# Editing a nanobody against a chagasin domain protein

The target was the proteinase inhibitor I42 chagasin domain-containing protein from Chloroflexales.

Target sequence: MVVTLPPASPEVTLAVGQVIRLIPPQDAAGWNISYSDDILTMLTAADQVDHPGDTGWQLRAIRPGQTDAMVTSRPEPCPTSQPCSPPVMQFTLSVIVRT

Starting nanobody (numbered sequentially, not by an antibody scheme): QVQLQESGGGLVQAGGSLTLSCAVSGLTSSLKVMGWFRQAPGKEREFVAAIKLSDDKTYYTDSVKGRFTISRDNAKNTVFLQMNSLKPEDTAVYYCAASSLVSGGGYDPYFPYKYWGQGTQVTVSS

Structure prediction before any mutation:
Amino acid sequence: MVVTLPPASPEVTLAVGQVIRLIPPQDAAGWNISYSDDILTMLTAADQVDHPGDTGWQLRAIRPGQTDAMVTSRPEPCPTSQPCSPPVMQFTLSVIVRT
Amino acid sequence: QVQLQESGGGLVQAGGSLTLSCAVSGLTSSLKVMGWFRQAPGKEREFVAAIKLSDDKTYYTDSVKGRFTISRDNAKNTVFLQMNSLKPEDTAVYYCAASSLVSGGGYDPYFPYKYWGQGTQVTVSS
Repeated sequence: MVVTLPPASPEVTLAVGQVIRLIPPQDAAGWNISYSDDILTMLTAADQVDHPGDTGWQLRAIRPGQTDAMVTSRPEPCPTSQPCSPPVMQFTLSVIVRT
Repeated sequence: QVQLQESGGGLVQAGGSLTLSCAVSGLTSSLKVMGWFRQAPGKEREFVAAIKLSDDKTYYTDSVKGRFTISRDNAKNTVFLQMNSLKPEDTAVYYCAASSLVSGGGYDPYFPYKYWGQGTQVTVSS
């Protein structure tokens, strides 16, 4: 299953063993993704997770239950000549895993 | 429901040490990560340290590496922040935080902690 962020639905349902691919917007310098590792496991390599590109994150459903998959952009550093408060993007997807 | 209560803050001279404690109560079996944050007056809250409860792996912001140590007791009800070689720049309100989620990457300030303590003041005099 492939989901682009922001998601069209706030919720998705997976079977155990199914892979979801989450694709963030391509306009942020980096990303944080968080989830319950009782429910999902990260397949994306550790050195790619912060900058997944247009491939996105791949996670496998490993146990029945529910978790949020939360995605937050990391703001770009402000220019030294002009202090700023850059916006942070945040997305939440409710992931339900059924038997 | 999880409650966090910090203690151990105070006034200390530069170069000194303090140990902060975070007592954890309520439905603690759901927790995956504990962390410490700090906020100086007029500044945004910043990440200090985190510990992943499954394996005790630790994470630190660069400015505290080698000086601060996050740990927990074997009963998993208390998390500590040992602060050594304190500098005036470490002056802040320190907050304990907790989450039932893990990060796929690092535990920076953009990781979503759900539960927060009320904070404890640390003041480092020159």

All structures and binding outcomes here were computed, and none came from an experiment.

## Design 1: p.Leu101Phe + p.Phe111Val + p.Pro112Asp

In the binder's CDR3, Leu101 lay against target Ser34, Tyr35 and Met70, Phe111 against Ser34, and Pro112 against Ser34 and Met70. With these edits applied, predicted binding fell sharply. No reliable pose emerged. Charge beside Met70 may have been costly, but the edits could not be separated.

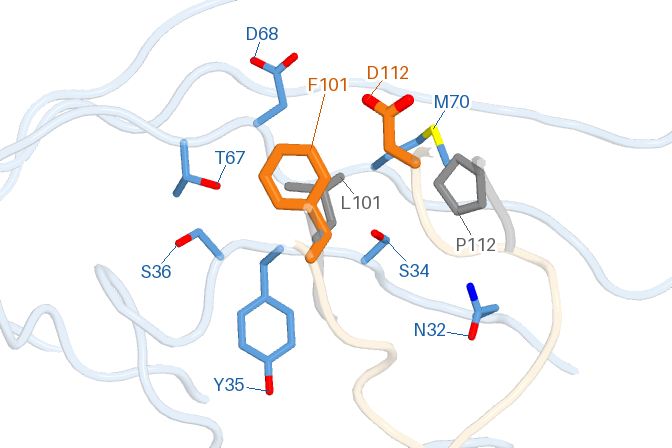
Edits p.Leu101Phe and p.Pro112Asp near target Ser34, Tyr35 and Met70, with old side chains gray, new ones orange and target residues blue. Here and below, any dashes link polar atoms that lie close in one sampled model; the text follows the consensus of the predictions, so the two can differ.

## Design 2: p.Lys32Tyr + p.Gly105Tyr

Binder Lys32, in CDR1, formed salt bridges with target Asp37 and Asp38, while Gly105 grazed target Val49 and Asp50. The edited binder was predicted to bind far worse, and its placement was uncertain. Losing the positive charge facing those aspartates was one plausible cause.

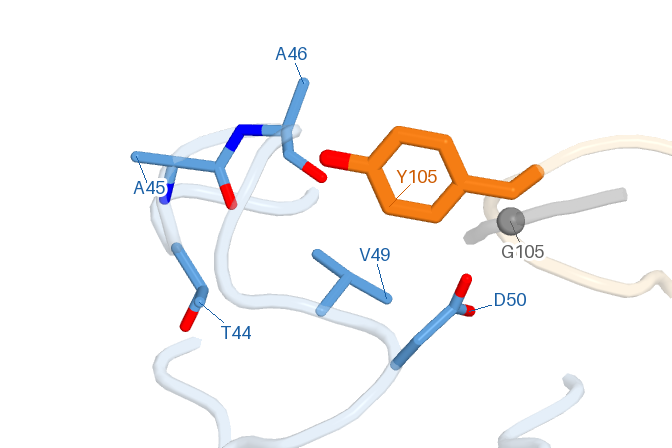
Edit p.Gly105Tyr with target Ala46, Val49 and Asp50.

## Design 3: p.Phe111Ser

The binder's Phe111 ring rested on target Ser34. Carrying serine, the modelled complex appeared less stable than with the parent sequence. It lacked a dependable pose, but a small polar side chain presumably could not cover the same surface.

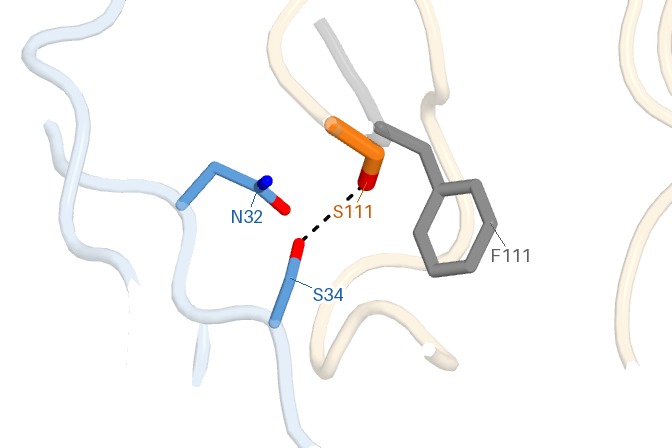
Edit p.Phe111Ser with target Asn32 and Ser34.

## Design 4: p.Val102His

Binder Val102 hydrogen-bonded backbone to backbone with target Tyr35 and packed against Tyr35 and Asp37. With histidine there, predicted binding dropped steeply, leaving no trustworthy pose. Valine favors an extended backbone, so it may have supported this strand-like pairing better.

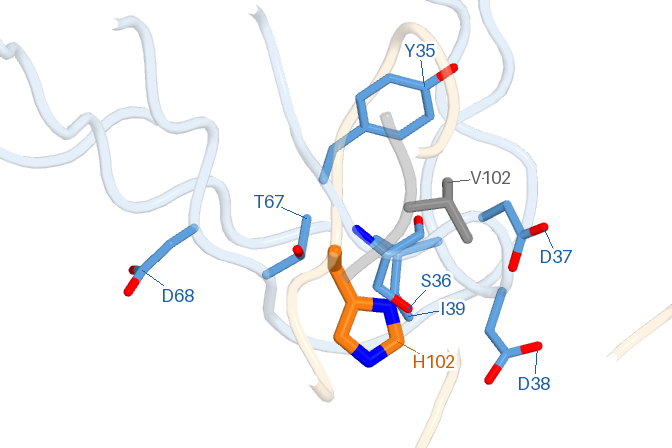
Edit p.Val102His, overlaid on the earlier design's pose, with target Tyr35, Ser36 and Asp37.

## Design 5: p.Ser103Asn + p.Gly104Trp

Binder Ser103 hydrogen-bonded to target Asn32, and Gly104 paired its backbone with target Ile33. The model suggested a much poorer binder and could not position it reliably. Tryptophan may have crowded the backbone pairing, although the asparagine could also have contributed.

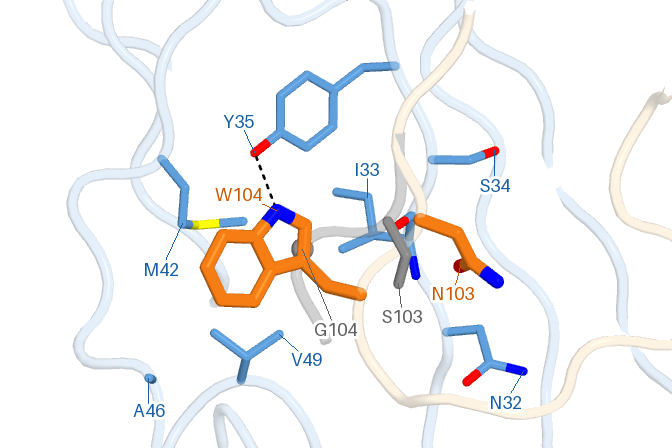
Edits p.Ser103Asn and p.Gly104Trp with target Asn32, Ile33 and Val49.

## Design 6: p.Leu101Val + p.Ser103Phe + p.Tyr110Leu

These edits replaced binder Leu101 on the target's Ser34/Tyr35/Met70 patch, Ser103 at target Asn32, and Tyr110 against target Thr72, Arg74, Pro75 and Val88. The computed complex appeared far less stable and had no settled pose. Reduced packing and the lost serine hydroxyl were both possible causes.

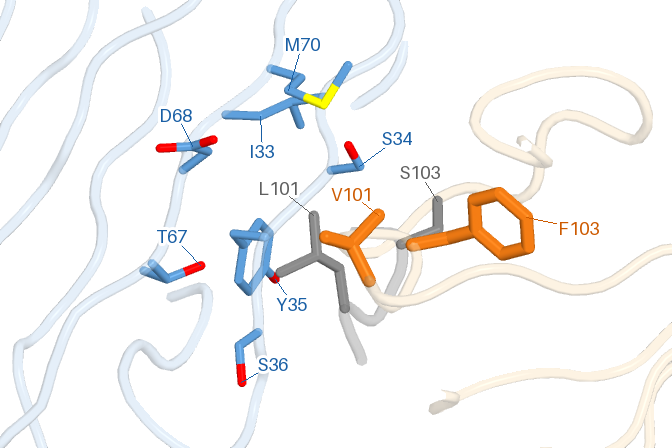
Edits p.Leu101Val and p.Ser103Phe with target Ile33, Ser34, Tyr35 and Met70.

## Design 7: p.Leu101Phe + p.Gly106Phe + p.Tyr110Ile

Binder Leu101 and Tyr110 packed around target Met70 and Arg74, respectively, and the Gly106 backbone hydrogen-bonded to target Asn32. After these edits, predicted binding went down heavily. Without a credible pose, I could not assign the loss to any one of them.

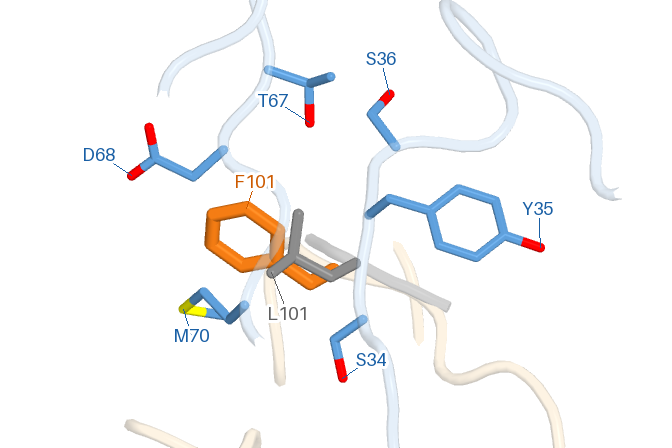
Edit p.Leu101Phe with target Ser34, Tyr35 and Met70.

## Design 8: p.Tyr110Glu

Binder Tyr110 covered target Thr72, Arg74, Pro75 and Val88. With glutamate in place, the binder was expected to bind less well, and its pose was unresolved. Any attraction to Arg74 apparently did not make up for the ring's packing in this loop.

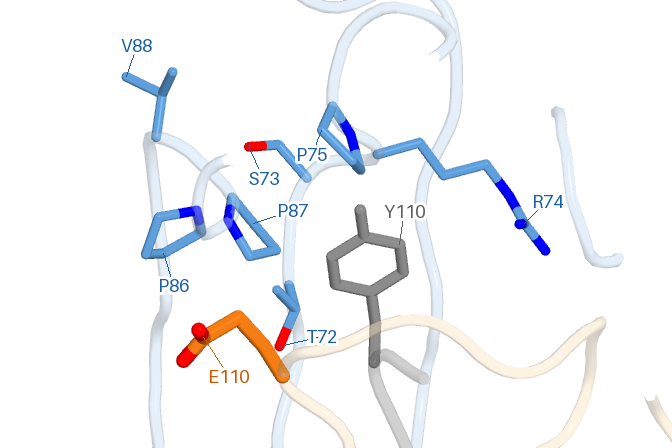
Edit p.Tyr110Glu with target Thr72, Arg74, Pro75 and Val88.

## Design 9: p.Leu101Ile + p.Gly106Ala

Binder Leu101 touched target Ser34, Tyr35 and Met70, and Gly106 bonded through its backbone to target Asn32. Carrying both edits, the predicted complex looked much less stable, with no convincing pose. Either branching nearer the backbone at 101 or lost flexibility at 106 could have disturbed the loop.

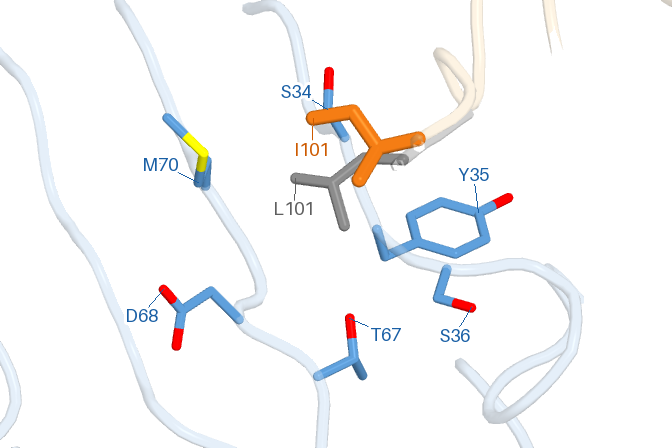
Edit p.Leu101Ile with target Ser34, Tyr35 and Met70.

## Design 10: p.Gly106Phe

This design isolated binder Gly106, the backbone partner of target Asn32. With phenylalanine substituted, predicted binding fell greatly, and the binder could not be placed with confidence. The surrounding loop, as it then stood, may have needed a conformation easier for glycine.

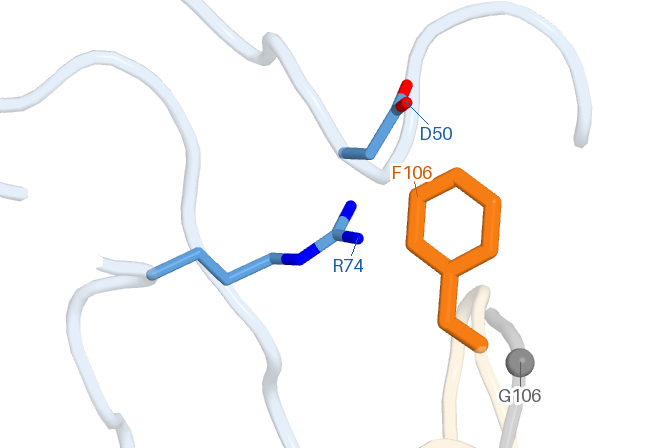
Edit p.Gly106Phe with target Asp50 and Arg74.

## Design 11: p.Ser103Val + p.Gly105His + p.Pro112Leu

Binder Ser103 bonded to target Asn32, Gly105 skimmed target Val49 and Asp50, and Pro112 sat on target Ser34 and Met70. This variant was predicted to bind much worse and gave no firm pose. Losing the hydroxyl or proline's rigidity might have mattered.

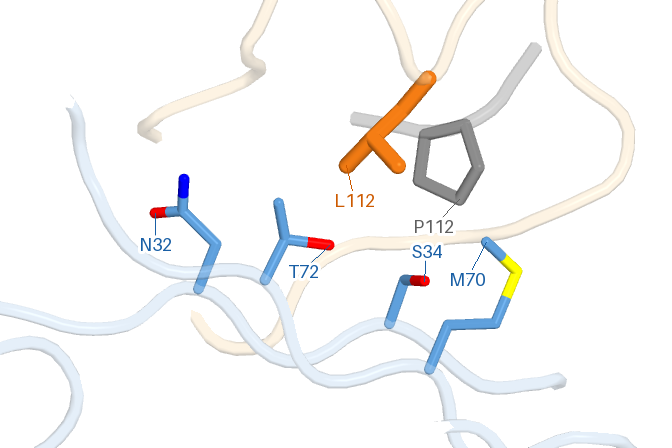
Edit p.Pro112Leu with target Ser34, Met70 and Thr72.

## Design 12: p.Leu101Val + p.Gly104Thr + p.Gly106Trp

Binder Leu101 packed near target Met70, while the Gly104 and Gly106 backbones engaged target Ile33 and Asn32. The modelled complex appeared less stable than with the parent sequence. Its pose was uncertain, so contacts could not explain why it suffered less than p.Gly106Phe alone.

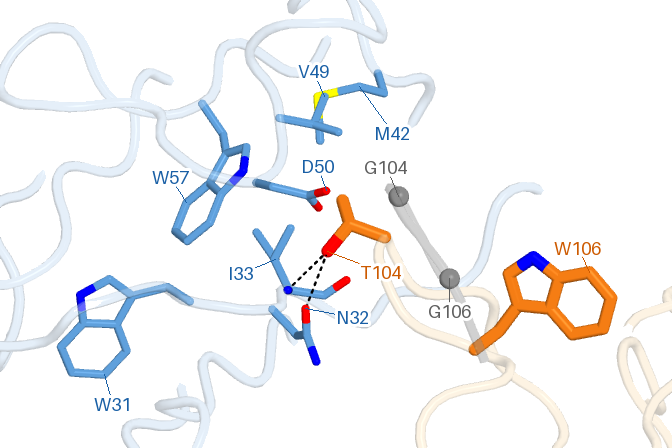
Edits p.Gly104Thr and p.Gly106Trp with target Asn32, Ile33 and Val49.

## Design 13: p.Ser100Asn + p.Gly104Ser

Binder Ser100 brushed target Ser36, and Gly104 paired with the backbone of target Ile33. With these edits applied, predicted binding went up, and this became the parent sequence.

Asn100 remained peripheral. Ser104 kept the pairing, added a hydrogen bond to the Ile33 backbone and packed against target Val49. Elsewhere, binder Leu101 left target Met70, and binder Ser103 and Gly106 lost their bonds to target Asn32. The small hydroxyl at 104 seemed the likelier source of the gain, though neither edit was tried alone.

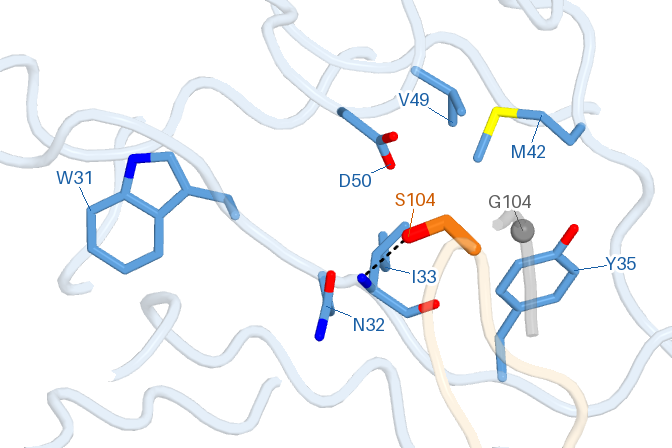
Edit p.Gly104Ser with target Asn32, Ile33 and Val49.

## Design 14: p.Leu101Asp

Binder Leu101 now lay against target Ser34, Tyr35 and Ser36. With aspartate there, the binder was expected to bind far worse, and no reliable pose remained. A short carboxylate probably packed poorly and may have been repelled by nearby target Asp68.

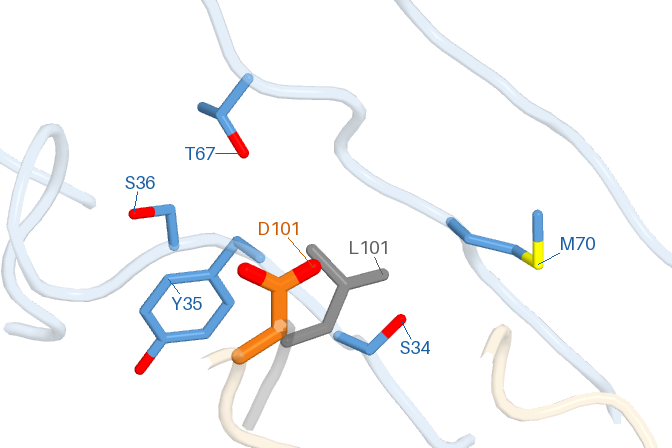
Edit p.Leu101Asp with target Ser34, Tyr35 and Ser36.

## Design 15: p.Leu101Met

This edit replaced the same binder leucine on target Ser34, Tyr35 and Ser36. Carrying methionine, the computed complex appeared more stable, and the edit joined the parent sequence.

Met101 kept Ser34 and Tyr35 and reached target Asp68 instead of Ser36, while binder Tyr110 slipped off target Pro75. A flexible, unbranched, nonpolar chain probably followed this surface more closely.

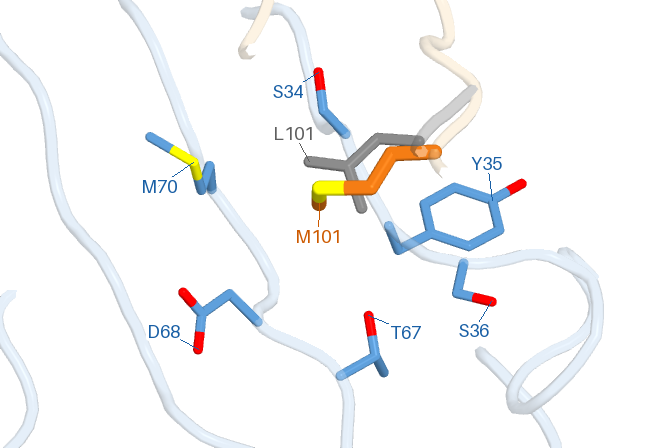
Edit p.Leu101Met with target Ser34, Tyr35, Asp68 and Met70.

## Design 16: p.Gly105Arg

Binder Gly105 made only glancing contact with target Asn32 and Arg74. With arginine introduced, predicted binding dropped sharply.

Arg105 packed against target Asn32, Asp50 and Arg74 and formed a salt bridge with Asp50, and binder Asp108 gained contact with Asn32. However, the new positive charge lay close to Arg74, and that repulsion may have outweighed the salt bridge.

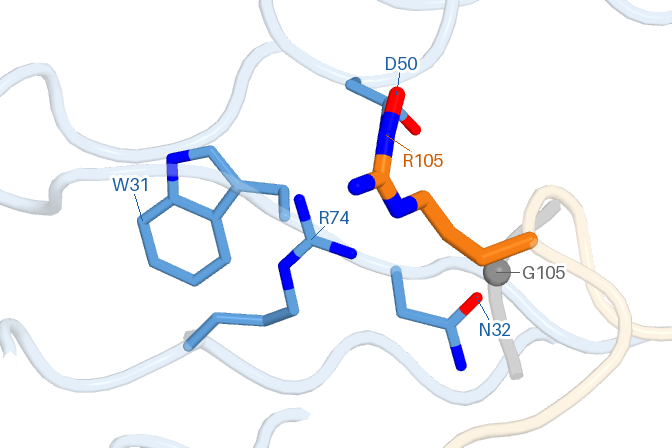
Edit p.Gly105Arg with target Asn32, Asp50 and Arg74.

## Design 17: p.Gly106Tyr

Binder Gly106 now scarcely reached target Asn32. With tyrosine in place, the binder was predicted to bind far worse than the parent sequence. Tyr106 restored the backbone hydrogen bond to Asn32, but its ring found no packing partner on the target. Glycine's flexibility may have been surrendered for little return.

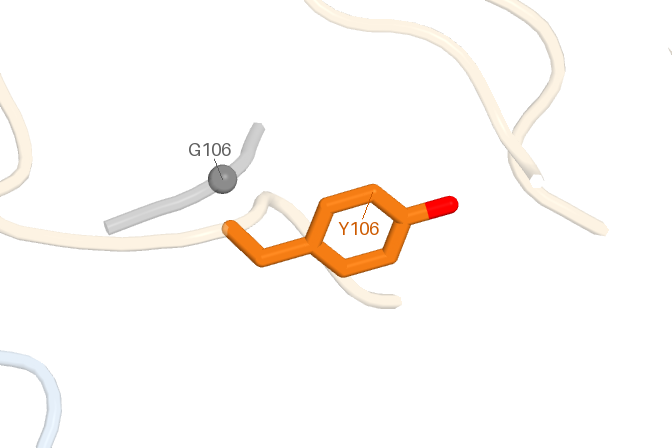
Edit p.Gly106Tyr, with no target residue near enough to be drawn.

## Design 18: p.Gly105Arg + p.Gly106Tyr + p.Pro109Asp

Binder Gly105 grazed target Asn32 and Arg74, Gly106 grazed Asn32, and Pro109 had no persistent target contact. Carrying all three edits, the modelled complex appeared more stable than with the parent sequence, and they were kept.

Asp109 hydrogen-bonded to target Asn32 and Thr72 and formed a salt bridge with Arg74. Arg105 bridged to target Asp50, this time without crowding Arg74, while Tyr106 packed against Asn32 and Arg74. Both backbones bonded to Asn32. Binder Ser104 also gained a bond to Asn32, and binder Asp108 regained its starting salt bridge with Arg74. Binder Tyr110 left target Thr72 and Val88, and binder Phe111 moved from target Ser34 to Gln90.

Edits that had been harmful singly thus worked in combination. Asp109 may have offset Arg74's charge, and removing proline may have let the loop rearrange, but p.Pro109Asp was never tried alone.

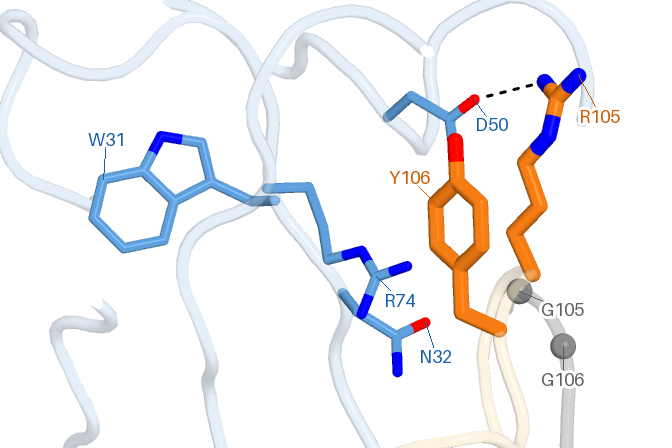
Edits p.Gly105Arg and p.Gly106Tyr with target Asn32, Asp50 and Arg74.

## What the predictions favor

Design 18 was the best overall, with a confidently modelled interface and far better predicted binding than the starting nanobody. It carried p.Ser100Asn + p.Leu101Met + p.Gly104Ser + p.Gly105Arg + p.Gly106Tyr + p.Pro109Asp.

Final sequence: QVQLQESGGGLVQAGGSLTLSCAVSGLTSSLKVMGWFRQAPGKEREFVAAIKLSDDKTYYTDSVKGRFTISRDNAKNTVFLQMNSLKPEDTAVYYCAASNMVSSRYYDDYFPYKYWGQGTQVTVSS

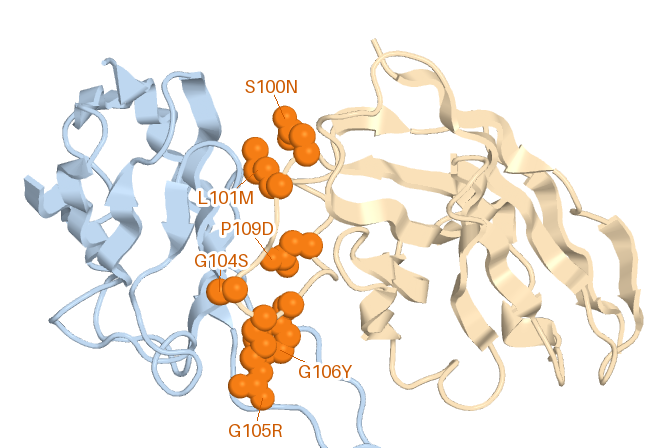
The final complex, with the target pale blue, the binder pale orange and side chains differing from the start as orange spheres.

The predictions favored a CDR3 pairing its backbone with target Ile33 and Tyr35, using valine at binder position 102 and small hydroxyl side chains at 103 and 104. The target's Ser34/Met70 surface suited flexible, nonpolar Met101 alongside Pro112, and binder Phe111 was preferred over serine.

Complementary charges flanked this core: binder Lys32 faced target Asp37 and Asp38, Arg105 faced Asp50, and Asp108 and Asp109 faced Arg74. Binder Tyr110 mattered early but had lost its packing by the end.

The predictions argued against aspartate at binder position 101, histidine at 102, and an uncompensated positive charge near target Arg74. Arg105 and Tyr106 were favored only together with Asp109, so the three are best treated as a unit.